# Substitutions in a minibinder and what they do at the interface

The target is the gamma-butyrobetaine hydroxylase-like domain-containing protein from Ferrovibrio sp.

Target sequence: MLLAMAAAAVQPDFSGADAPDEIILGDDGRRLELRFPDDAGLAVDADTLRAACRCAWCTKAKVEGAFPGGFSGLRITQIRPIGTYAVNLHFSDGHDRGVFPWSYLRQIAAPGG

Starting binder sequence: ESRPPISEEDAAFAVRTFVFDAQREGYSGTMSPEQVREHAREFARFLEEYASEEMARDFFNAMGEAMGMSPDAVREFLARP

In silico complex, binder last:
Amino acid sequence: MLLAMAAAAVQPDFSGADAPDEIILGDDGRRLELRFPDDAGLAVDADTLRAACRCAWCTKAKVEGAFPGGFSGLRITQIRPIGTYAVNLHFSDGHDRGVFPWSYLRQIAAPGG
Amino acid sequence: ESRPPISEEDAAFAVRTFVFDAQREGYSGTMSPEQVREHAREFARFLEEYASEEMARDFFNAMGEAMGMSPDAVREFLARP
Repeated sequence: MLLAMAAAAVQPDFSGADAPDEIILGDDGRRLELRFPDDAGLAVDADTLRAACRCAWCTKAKVEGAFPGGFSGLRITQIRPIGTYAVNLHFSDGHDRGVFPWSYLRQIAAPGG
Repeated sequence: ESRPPISEEDAAFAVRTFVFDAQREGYSGTMSPEQVREHAREFARFLEEYASEEMARDFFNAMGEAMGMSPDAVREFLARP
């Protein structure tokens, strides 16, 4: 009982409300494709996802001026679910700490055009 | 060199992702307890320098909840060599 309450208190703001029906690696890992119940398919290039990473390490690098100005030719090499609310993405440049909540993936993929 | 501070929103997101990485696979699944301590110390210093003392405190609270430890216990754990 106390352990269950403590575990619940640890949960941050990530939610599963925007979860897609399917996640597919397209174009030999160069593109992540999301499919949602409302048939609002979204696709995002691996380079774009890598540039949008907000993990602790990338955030620190951006602030310190050490984050690359752009990425080219990356592939997503692994997708690992995080509960029902996010995915961990591994990239071909060796970065394996990217955490992408579904809501953030939708934001990255849906700049309106 | 002077660096722009990060927003509280960006800092909070980075804290959440650090904690998720630590919880998910024992601190990224391939890290020893010593490596986790080193990384957490570096991140705490980063938060103090580029965000706020409050955000660094929130980091220790979040780590404590993830580890089943009090924030003071987390600080002591991270301070060991």

Every structure and binding outcome here comes from computational prediction, not measurement.

## 1. Variant Y50F

Q: After Y50F, does the binder attach to the target better than before?

A: No, it is predicted to attach about as before. On binder helix 2, either ring rests against target Val63, which suggests that the tyrosine hydroxyl adds little. The binder shifts, its Arg3 reaching target Val63 and its Arg24 leaving target Asn88. The starting design remains the reference, the best design so far.

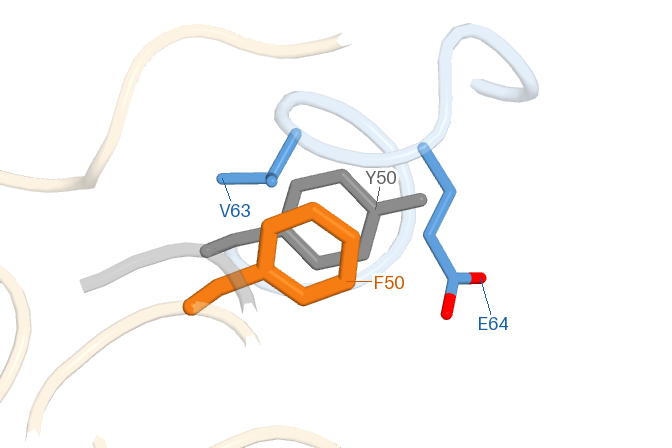
Y50F beside target Val63 and Glu64, with the old side chain gray, the new one orange and target residues blue. In every panel, a dashed line is a polar contact in that particular model; the text goes by what most predictions agree on, which may be fewer bonds.

## 2. Variant F13L, R16H, R24M

Q: Is the binder improved by F13L, R16H and R24M, all in helix 1?

A: It appears not; predicted binding worsens. In the reference, binder Phe13 lies against target Phe14, Arg54 and Pro101, while binder Arg16 and Arg24 touch target Phe14 and Asn88, respectively. The variant cannot be placed reliably. Losing the broad aromatic ring may matter, but the three effects cannot be separated.

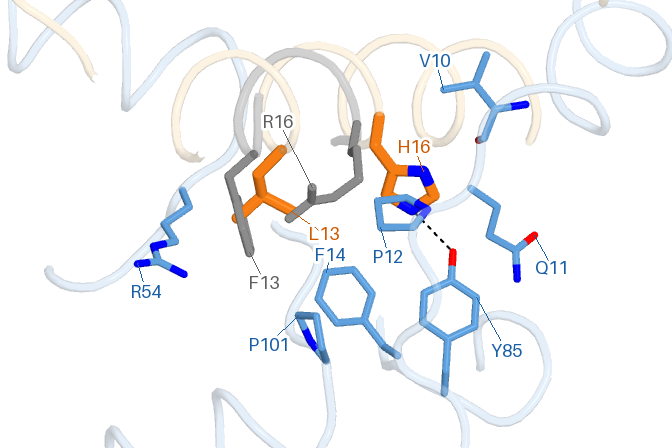
F13L and R16H near target Phe14, Arg54 and Pro101.

## 3. Variant D10Y

Q: Is D10Y likely to make the binder stickier toward the target?

A: No, it is expected to be far less sticky. Asp10, in binder helix 1, forms a salt bridge with target Arg54. Tyrosine is bulky and neutral, and the variant has no dependable docking position. The site probably needs the negative charge, the small size, or both.

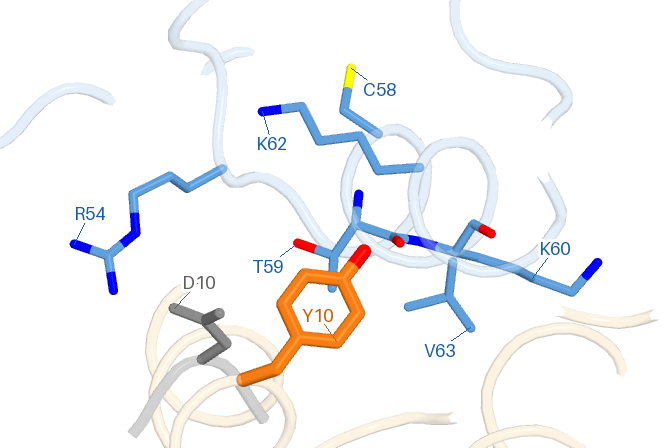
D10Y laid onto the earlier pose, near target Arg54, Thr59 and Lys62.

## 4. Variant M31K

Q: Does M31K leave binding unchanged?

A: No, predicted binding goes up. Met31, in a binder loop, only grazes target Arg97, and lysine makes no lasting contact, so the benefit may be indirect. The binder repositions and its Glu42 gains a salt bridge with target Lys60, while its Phe20 and Arg24 lose contact with target Phe14 and Asn88, respectively. M31K enters the reference.

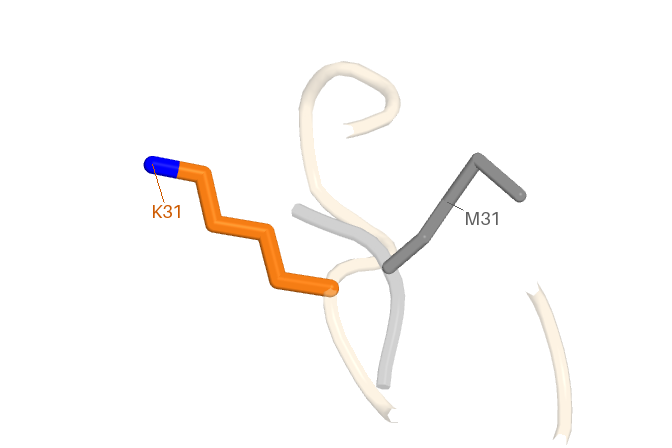
M31K, with the old binder laid onto the new pose and no target residue close enough to draw.

## 5. Variant R3A, E25M, F46Y

Q: With R3A, E25M and F46Y, does the binder attach better?

A: No, it is predicted to attach far less well. In the reference binder, loop residue Arg3 and helix 1 residue Glu25 have no stable target partner, whereas Phe46 in helix 2 leans on target Lys60 and Val63. That makes F46Y the natural suspect, though the variant's placement is too uncertain to show what changes.

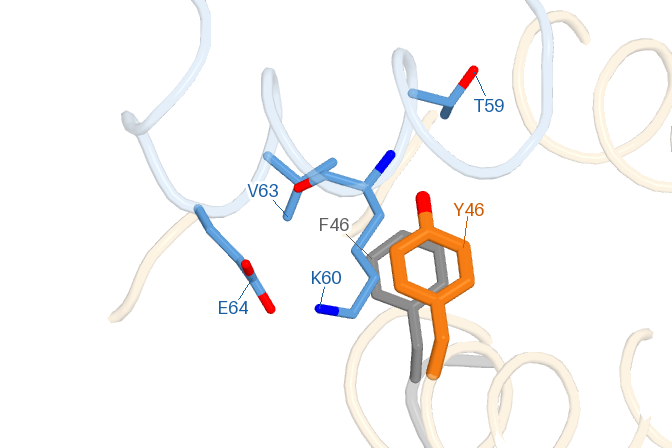
F46Y near target Lys60, Val63 and Glu64.

## 6. Variant D21N

Q: Is the binder improved by D21N?

A: It appears so in the prediction. Asp21, in binder helix 1, forms a salt bridge with target Arg97. Asparagine stays against that arginine but hydrogen-bonds to its backbone instead. The pose moves, and binder Arg24 gains a salt bridge with target Asp96. A neutral amide may suit a spot beside that acidic residue better than a carboxylate does. D21N is carried forward.

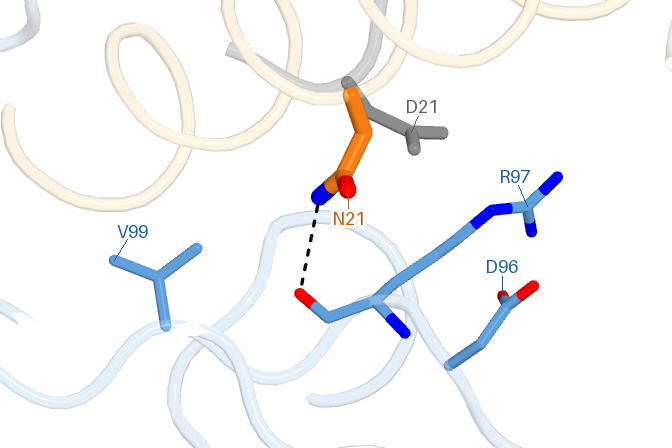
D21N near target Asp96, Arg97 and Val99, with the old binder laid onto the new pose.

## 7. Variant Q23E, R24E, E65R

Q: Are Q23E, R24E and E65R likely to make the binder stickier?

A: No, the prediction is that it is less sticky. Binder Arg24, in helix 1, sits near the like charge of target Arg80 but holds target Asp96 by a salt bridge and a backbone hydrogen bond. In a shifted pose, glutamate pairs with Arg80 and gives up Asp96, perhaps a poor exchange. Binder positions 23 (helix 1) and 65 (helix 3) make no persistent contact before or after, yet could contribute.

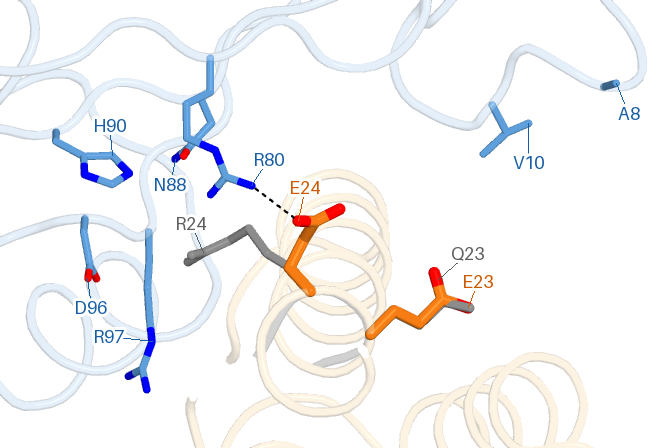
R24E and Q23E near target Arg80, Asn88 and Asp96.

## 8. Variant F13W, N21D, F77M

Q: Do F13W, N21D and F77M leave binding unchanged?

A: No, computed binding goes down sharply. The binder shifts, and in helix 1 its larger Trp13 keeps target Arg54 and Pro101 but loses Val99. Binder Asp21 trades the backbone hydrogen bond to target Arg97 for the old salt bridge, undoing an earlier gain. Either could hurt, and neither is isolated here. Position 77, in binder helix 4, has no steady target partner with either residue.

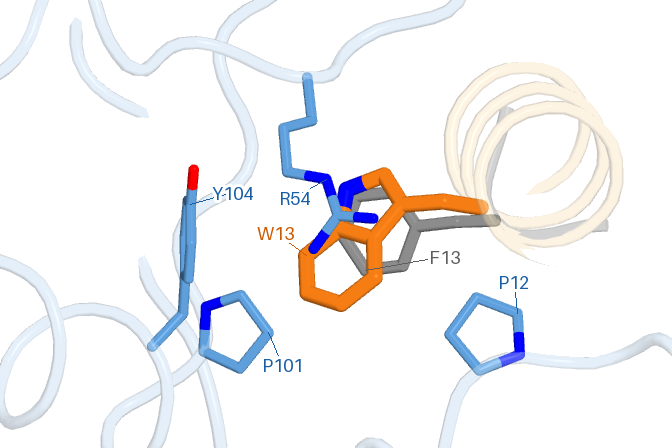
F13W near target Arg54 and Pro101, with the old binder laid onto the new pose.

## 9. Variant F20H, N21E, H39L

Q: After F20H, N21E and H39L, does the binder attach better than before?

A: No, modelled attachment is far weaker, and no trustworthy pose emerges. In the reference, helix 1 sets Phe20 against target Ile82, Asn88 and Val99 and bonds Asn21 to the backbone of target Arg97. Binder His39, in helix 2, touches target Trp57. A smaller, more polar ring on a largely hydrophobic patch and an acid back at position 21 are both plausible costs.

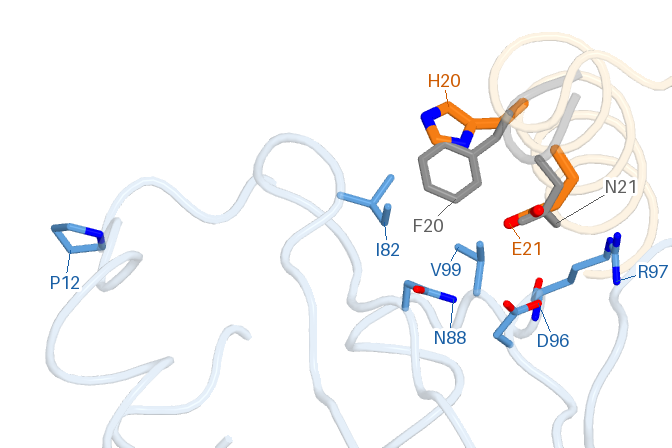
F20H and N21E near target Ile82, Asn88, Arg97 and Val99.

## 10. Variant R16S, Y50R

Q: Is the binder improved by R16S and Y50R?

A: It appears not; predicted binding hardly changes. In binder helix 1, Arg16 contacts target Phe14, whereas the short serine only brushes target Ala6 and Val10. In helix 2, Arg50 meets target Val63 as tyrosine does, presumably through its carbon chain. Both positions seem tolerant, and the reference stands.

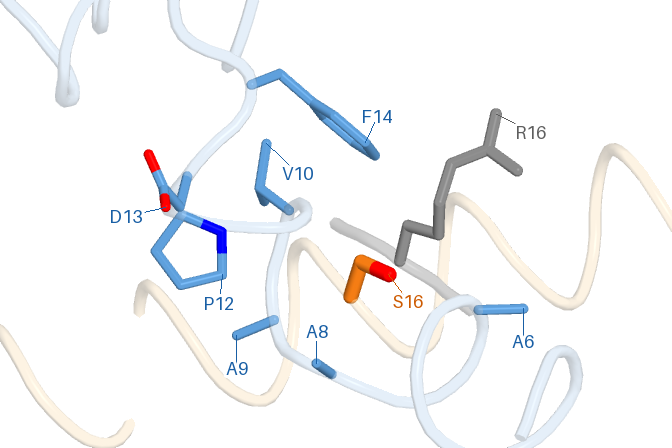
R16S near target Ala6, Val10 and Phe14.

## 11. Variant F20W, H39E

Q: Are F20W and H39E likely to make the binder stickier?

A: Yes, it is expected to be stickier. Binder Trp20 lays a larger ring on the patch that phenylalanine covers: target Ile82, Asn88 and Val99. Binder Glu39 replaces histidine's contact with target Trp57 by a salt bridge to target Arg97, and binder Arg16 picks up target Val10. Fuller packing, charge pairing or both could explain the gain. Both substitutions join the reference.

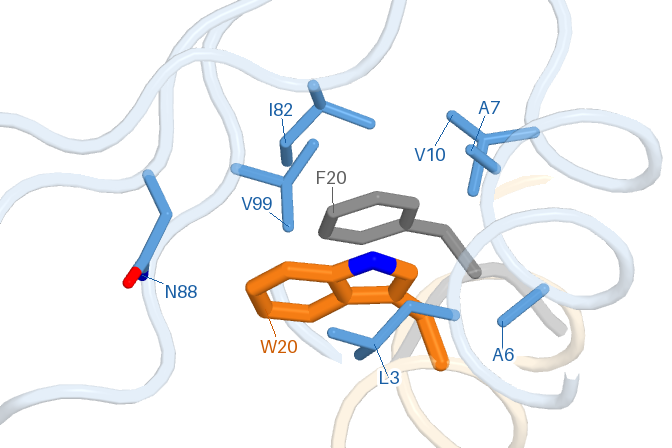
F20W near target Ile82, Asn88 and Val99.

## 12. Variant Y50K, A62Q, E65R

Q: Do Y50K, A62Q and E65R leave binding unchanged?

A: No, predicted binding goes up. Binder Lys50 keeps tyrosine's contact with target Val63, positions 62 and 65 in binder helix 3 have no regular target contact before or after, and binder Arg16 loses target Gln11. These contacts do not explain the gain. All three substitutions are carried forward.

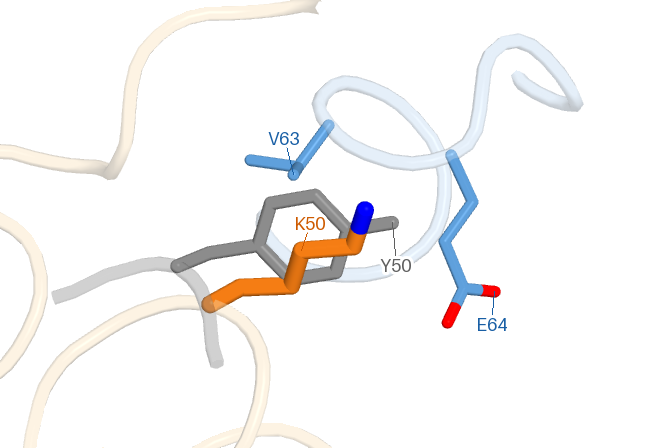
Y50K beside target Val63 and Glu64.

## 13. Variant R3H, I6M

Q: With R3H and I6M, does the binder attach better?

A: No, modelled attachment is about as before. In the binder's opening loop, position 3 stays without a firm partner, while position 6 moves from target Val63 to Thr59, apparently an even trade between hydrophobic side chains. Binder Arg16 and Phe46 add contacts with target Asp13 and Glu64, respectively, to no clear benefit. Neither substitution is kept.

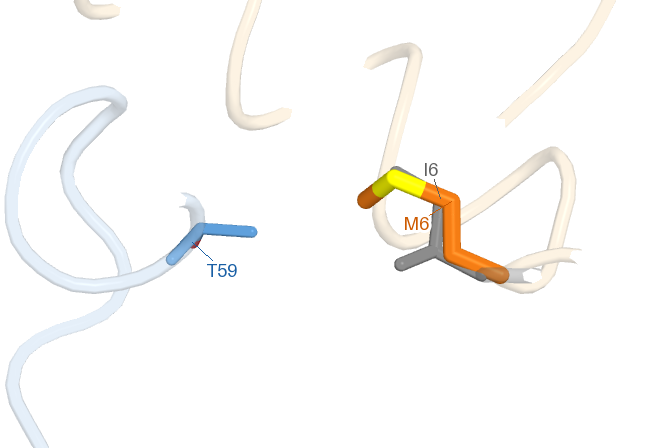
I6M beside target Thr59, with the old binder laid onto the new pose.

## 14. Variant F43V

Q: Is the binder improved by F43V?

A: It appears not; predicted binding worsens greatly. Phe43 reaches from binder helix 2 to target Ala56, and the shorter valine loses that contact. New contacts from binder Ile6 to target Thr59 and binder Glu9 to target Arg54 do not compensate. The ring probably fills space at the interface and may also brace the binder's own helices.

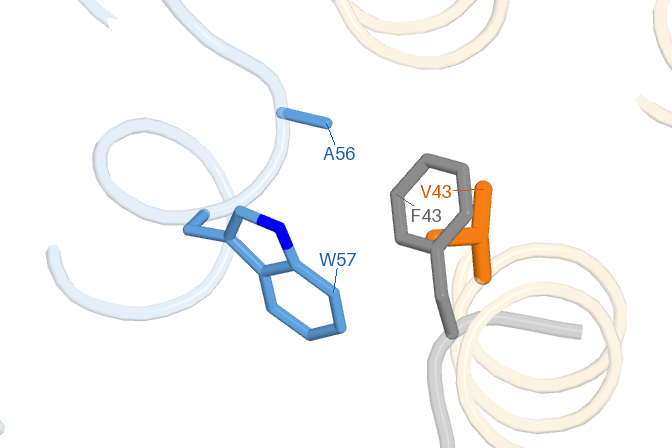
F43V near target Ala56 and Trp57.

## 15. Variant F46Y

Q: Is F46Y alone likely to make the binder stickier?

A: No, it is predicted to be far less sticky. Binder Phe46 touches target Lys60 and Val63, but tyrosine retains only Lys60. Binder Ala14 also loses target Thr59, and binder Lys50 loses target Val63. The added hydroxyl seems to unsettle close nonpolar packing along this target helix.

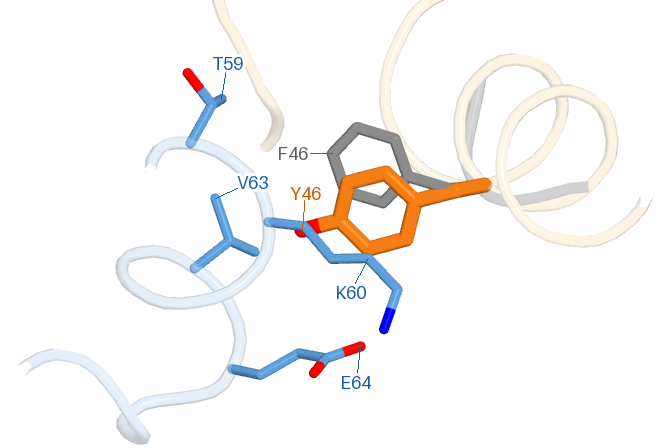
F46Y near target Thr59, Lys60 and Val63, with the old binder laid onto the new pose.

## 16. Variant F46D

Q: Does F46D leave binding unchanged?

A: No, computed binding goes down. Binder Asp46 forms a salt bridge with target Lys60 but loses Val63 and sits near the like-charged target Glu64. Binder Glu9 and Glu42 gain salt bridges to target Arg54 and Lys60, respectively, while binder Ala14 loses target Thr59. Added charge pairs apparently cannot replace the ring's packing.

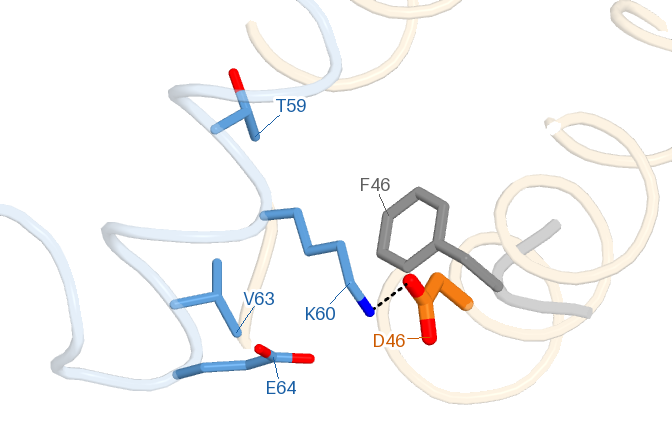
F46D near target Lys60, Val63 and Glu64.

## 17. Variant E42G, F46R, K50M

Q: After E42G, F46R and K50M, all in helix 2, does the binder attach better?

A: No, it is expected to attach far less well. In the reference binder, Glu42 skims target Lys60, Phe46 covers target Lys60 and Val63, and Lys50 also meets that valine. The variant's position is unresolved. Glycine may loosen the helix, and arginine would put positive charge beside target Lys60, but blame cannot be assigned.

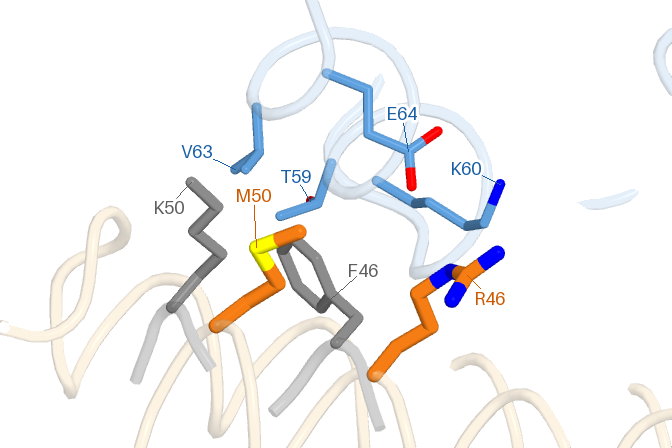
F46R and K50M near target Lys60, Val63 and Glu64.

## 18. Variant R3K, F46Y

Q: Is the binder improved by R3K and F46Y?

A: It appears not; predicted binding is much worse. Neither arginine nor lysine at binder loop position 3 holds the target steadily. Binder Tyr46 again keeps only target Lys60, and binder Lys50 again loses target Val63. This resembles F46Y alone, which is probably enough to explain the drop.

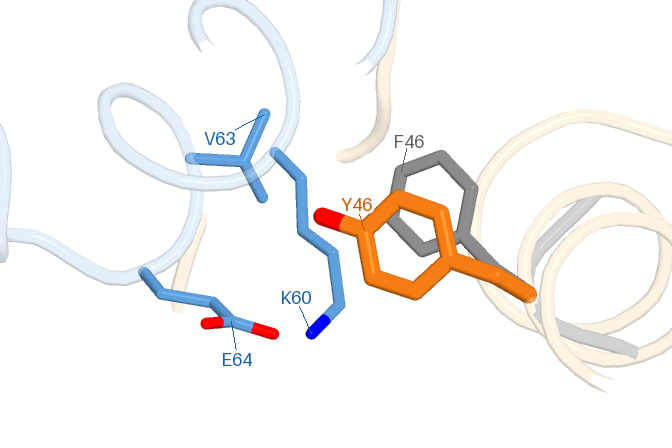
F46Y near target Lys60 and Val63, with the old binder laid onto the new pose.

## 19. Variant R24K

Q: Is R24K likely to make the binder stickier?

A: No, predicted binding is essentially unchanged. Binder Lys24 keeps the backbone hydrogen bond to target Asp96 but loses the salt bridge, and now touches the nearby target Arg80. Binder Ile6 gains target Thr59. That salt bridge may therefore be dispensable while the hydrogen bond and positive charge remain. The reference keeps arginine.

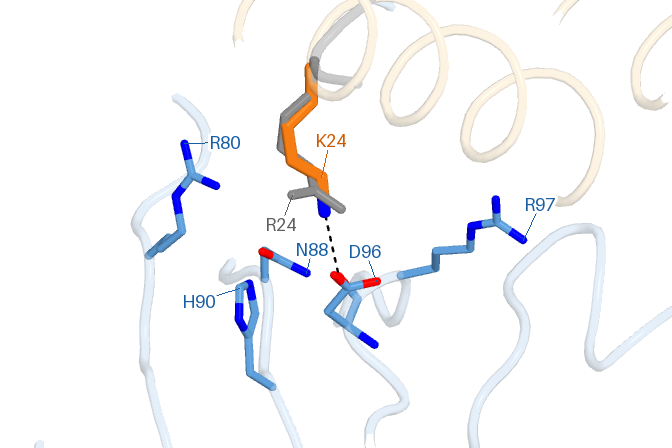
R24K near target Arg80 and Asp96, with the old binder laid onto the new pose.

## What this target wants from a binder

The best design overall is variant 12, which carries F20W, D21N, M31K, H39E, Y50K, A62Q and E65R. It is predicted to bind far better than the start, with a confidently modelled interface.

Final binder sequence: ESRPPISEEDAAFAVRTFVWNAQREGYSGTKSPEQVREEAREFARFLEEKASEEMARDFFNQMGRAMGMSPDAVREFLARP

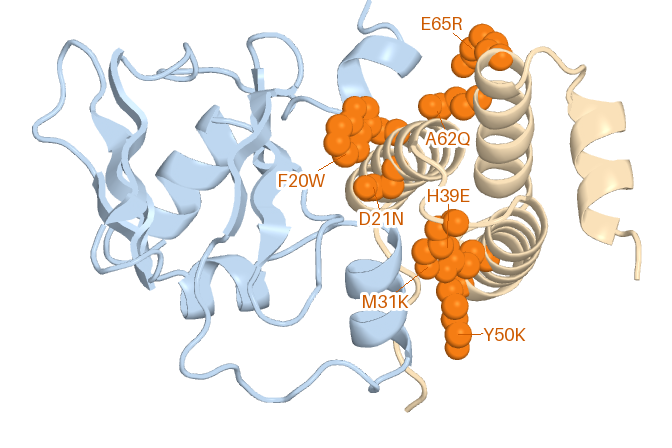
The final complex, with the target pale blue, the binder pale orange and side chains that differ from the start as orange spheres.

The predictions favor aromatic packing from two binder helices. Helix 1 sets Phe13 on target Arg54, Val99 and Pro101, and Trp20 on target Ile82, Asn88 and Val99. Helix 2 sets Phe43 on target Ala56, and Phe46 on target Lys60 and Val63; single substitutions support these two rings most directly. Binder Ala14, Thr17 and Phe18 also gather around target Ala56 but are untested.

Around this core, the predictions favor a binder with an acid at 10 for target Arg54, a neutral amide at 21 for the backbone of target Arg97, and a basic hydrogen-bond donor at 24 for target Asp96. Binder Glu39 pairs with target Arg97, though its benefit is seen only together with Trp20. Lysine is preferred to methionine at binder position 31, perhaps indirectly, and position 50 accepts aromatic or long basic side chains against target Val63.

The predictions argue against tyrosine at binder position 10, shrinking Phe43, and replacing Phe46, even with tyrosine. They also caution against giving up hydrophobic packing or a backbone hydrogen bond merely to add a salt bridge.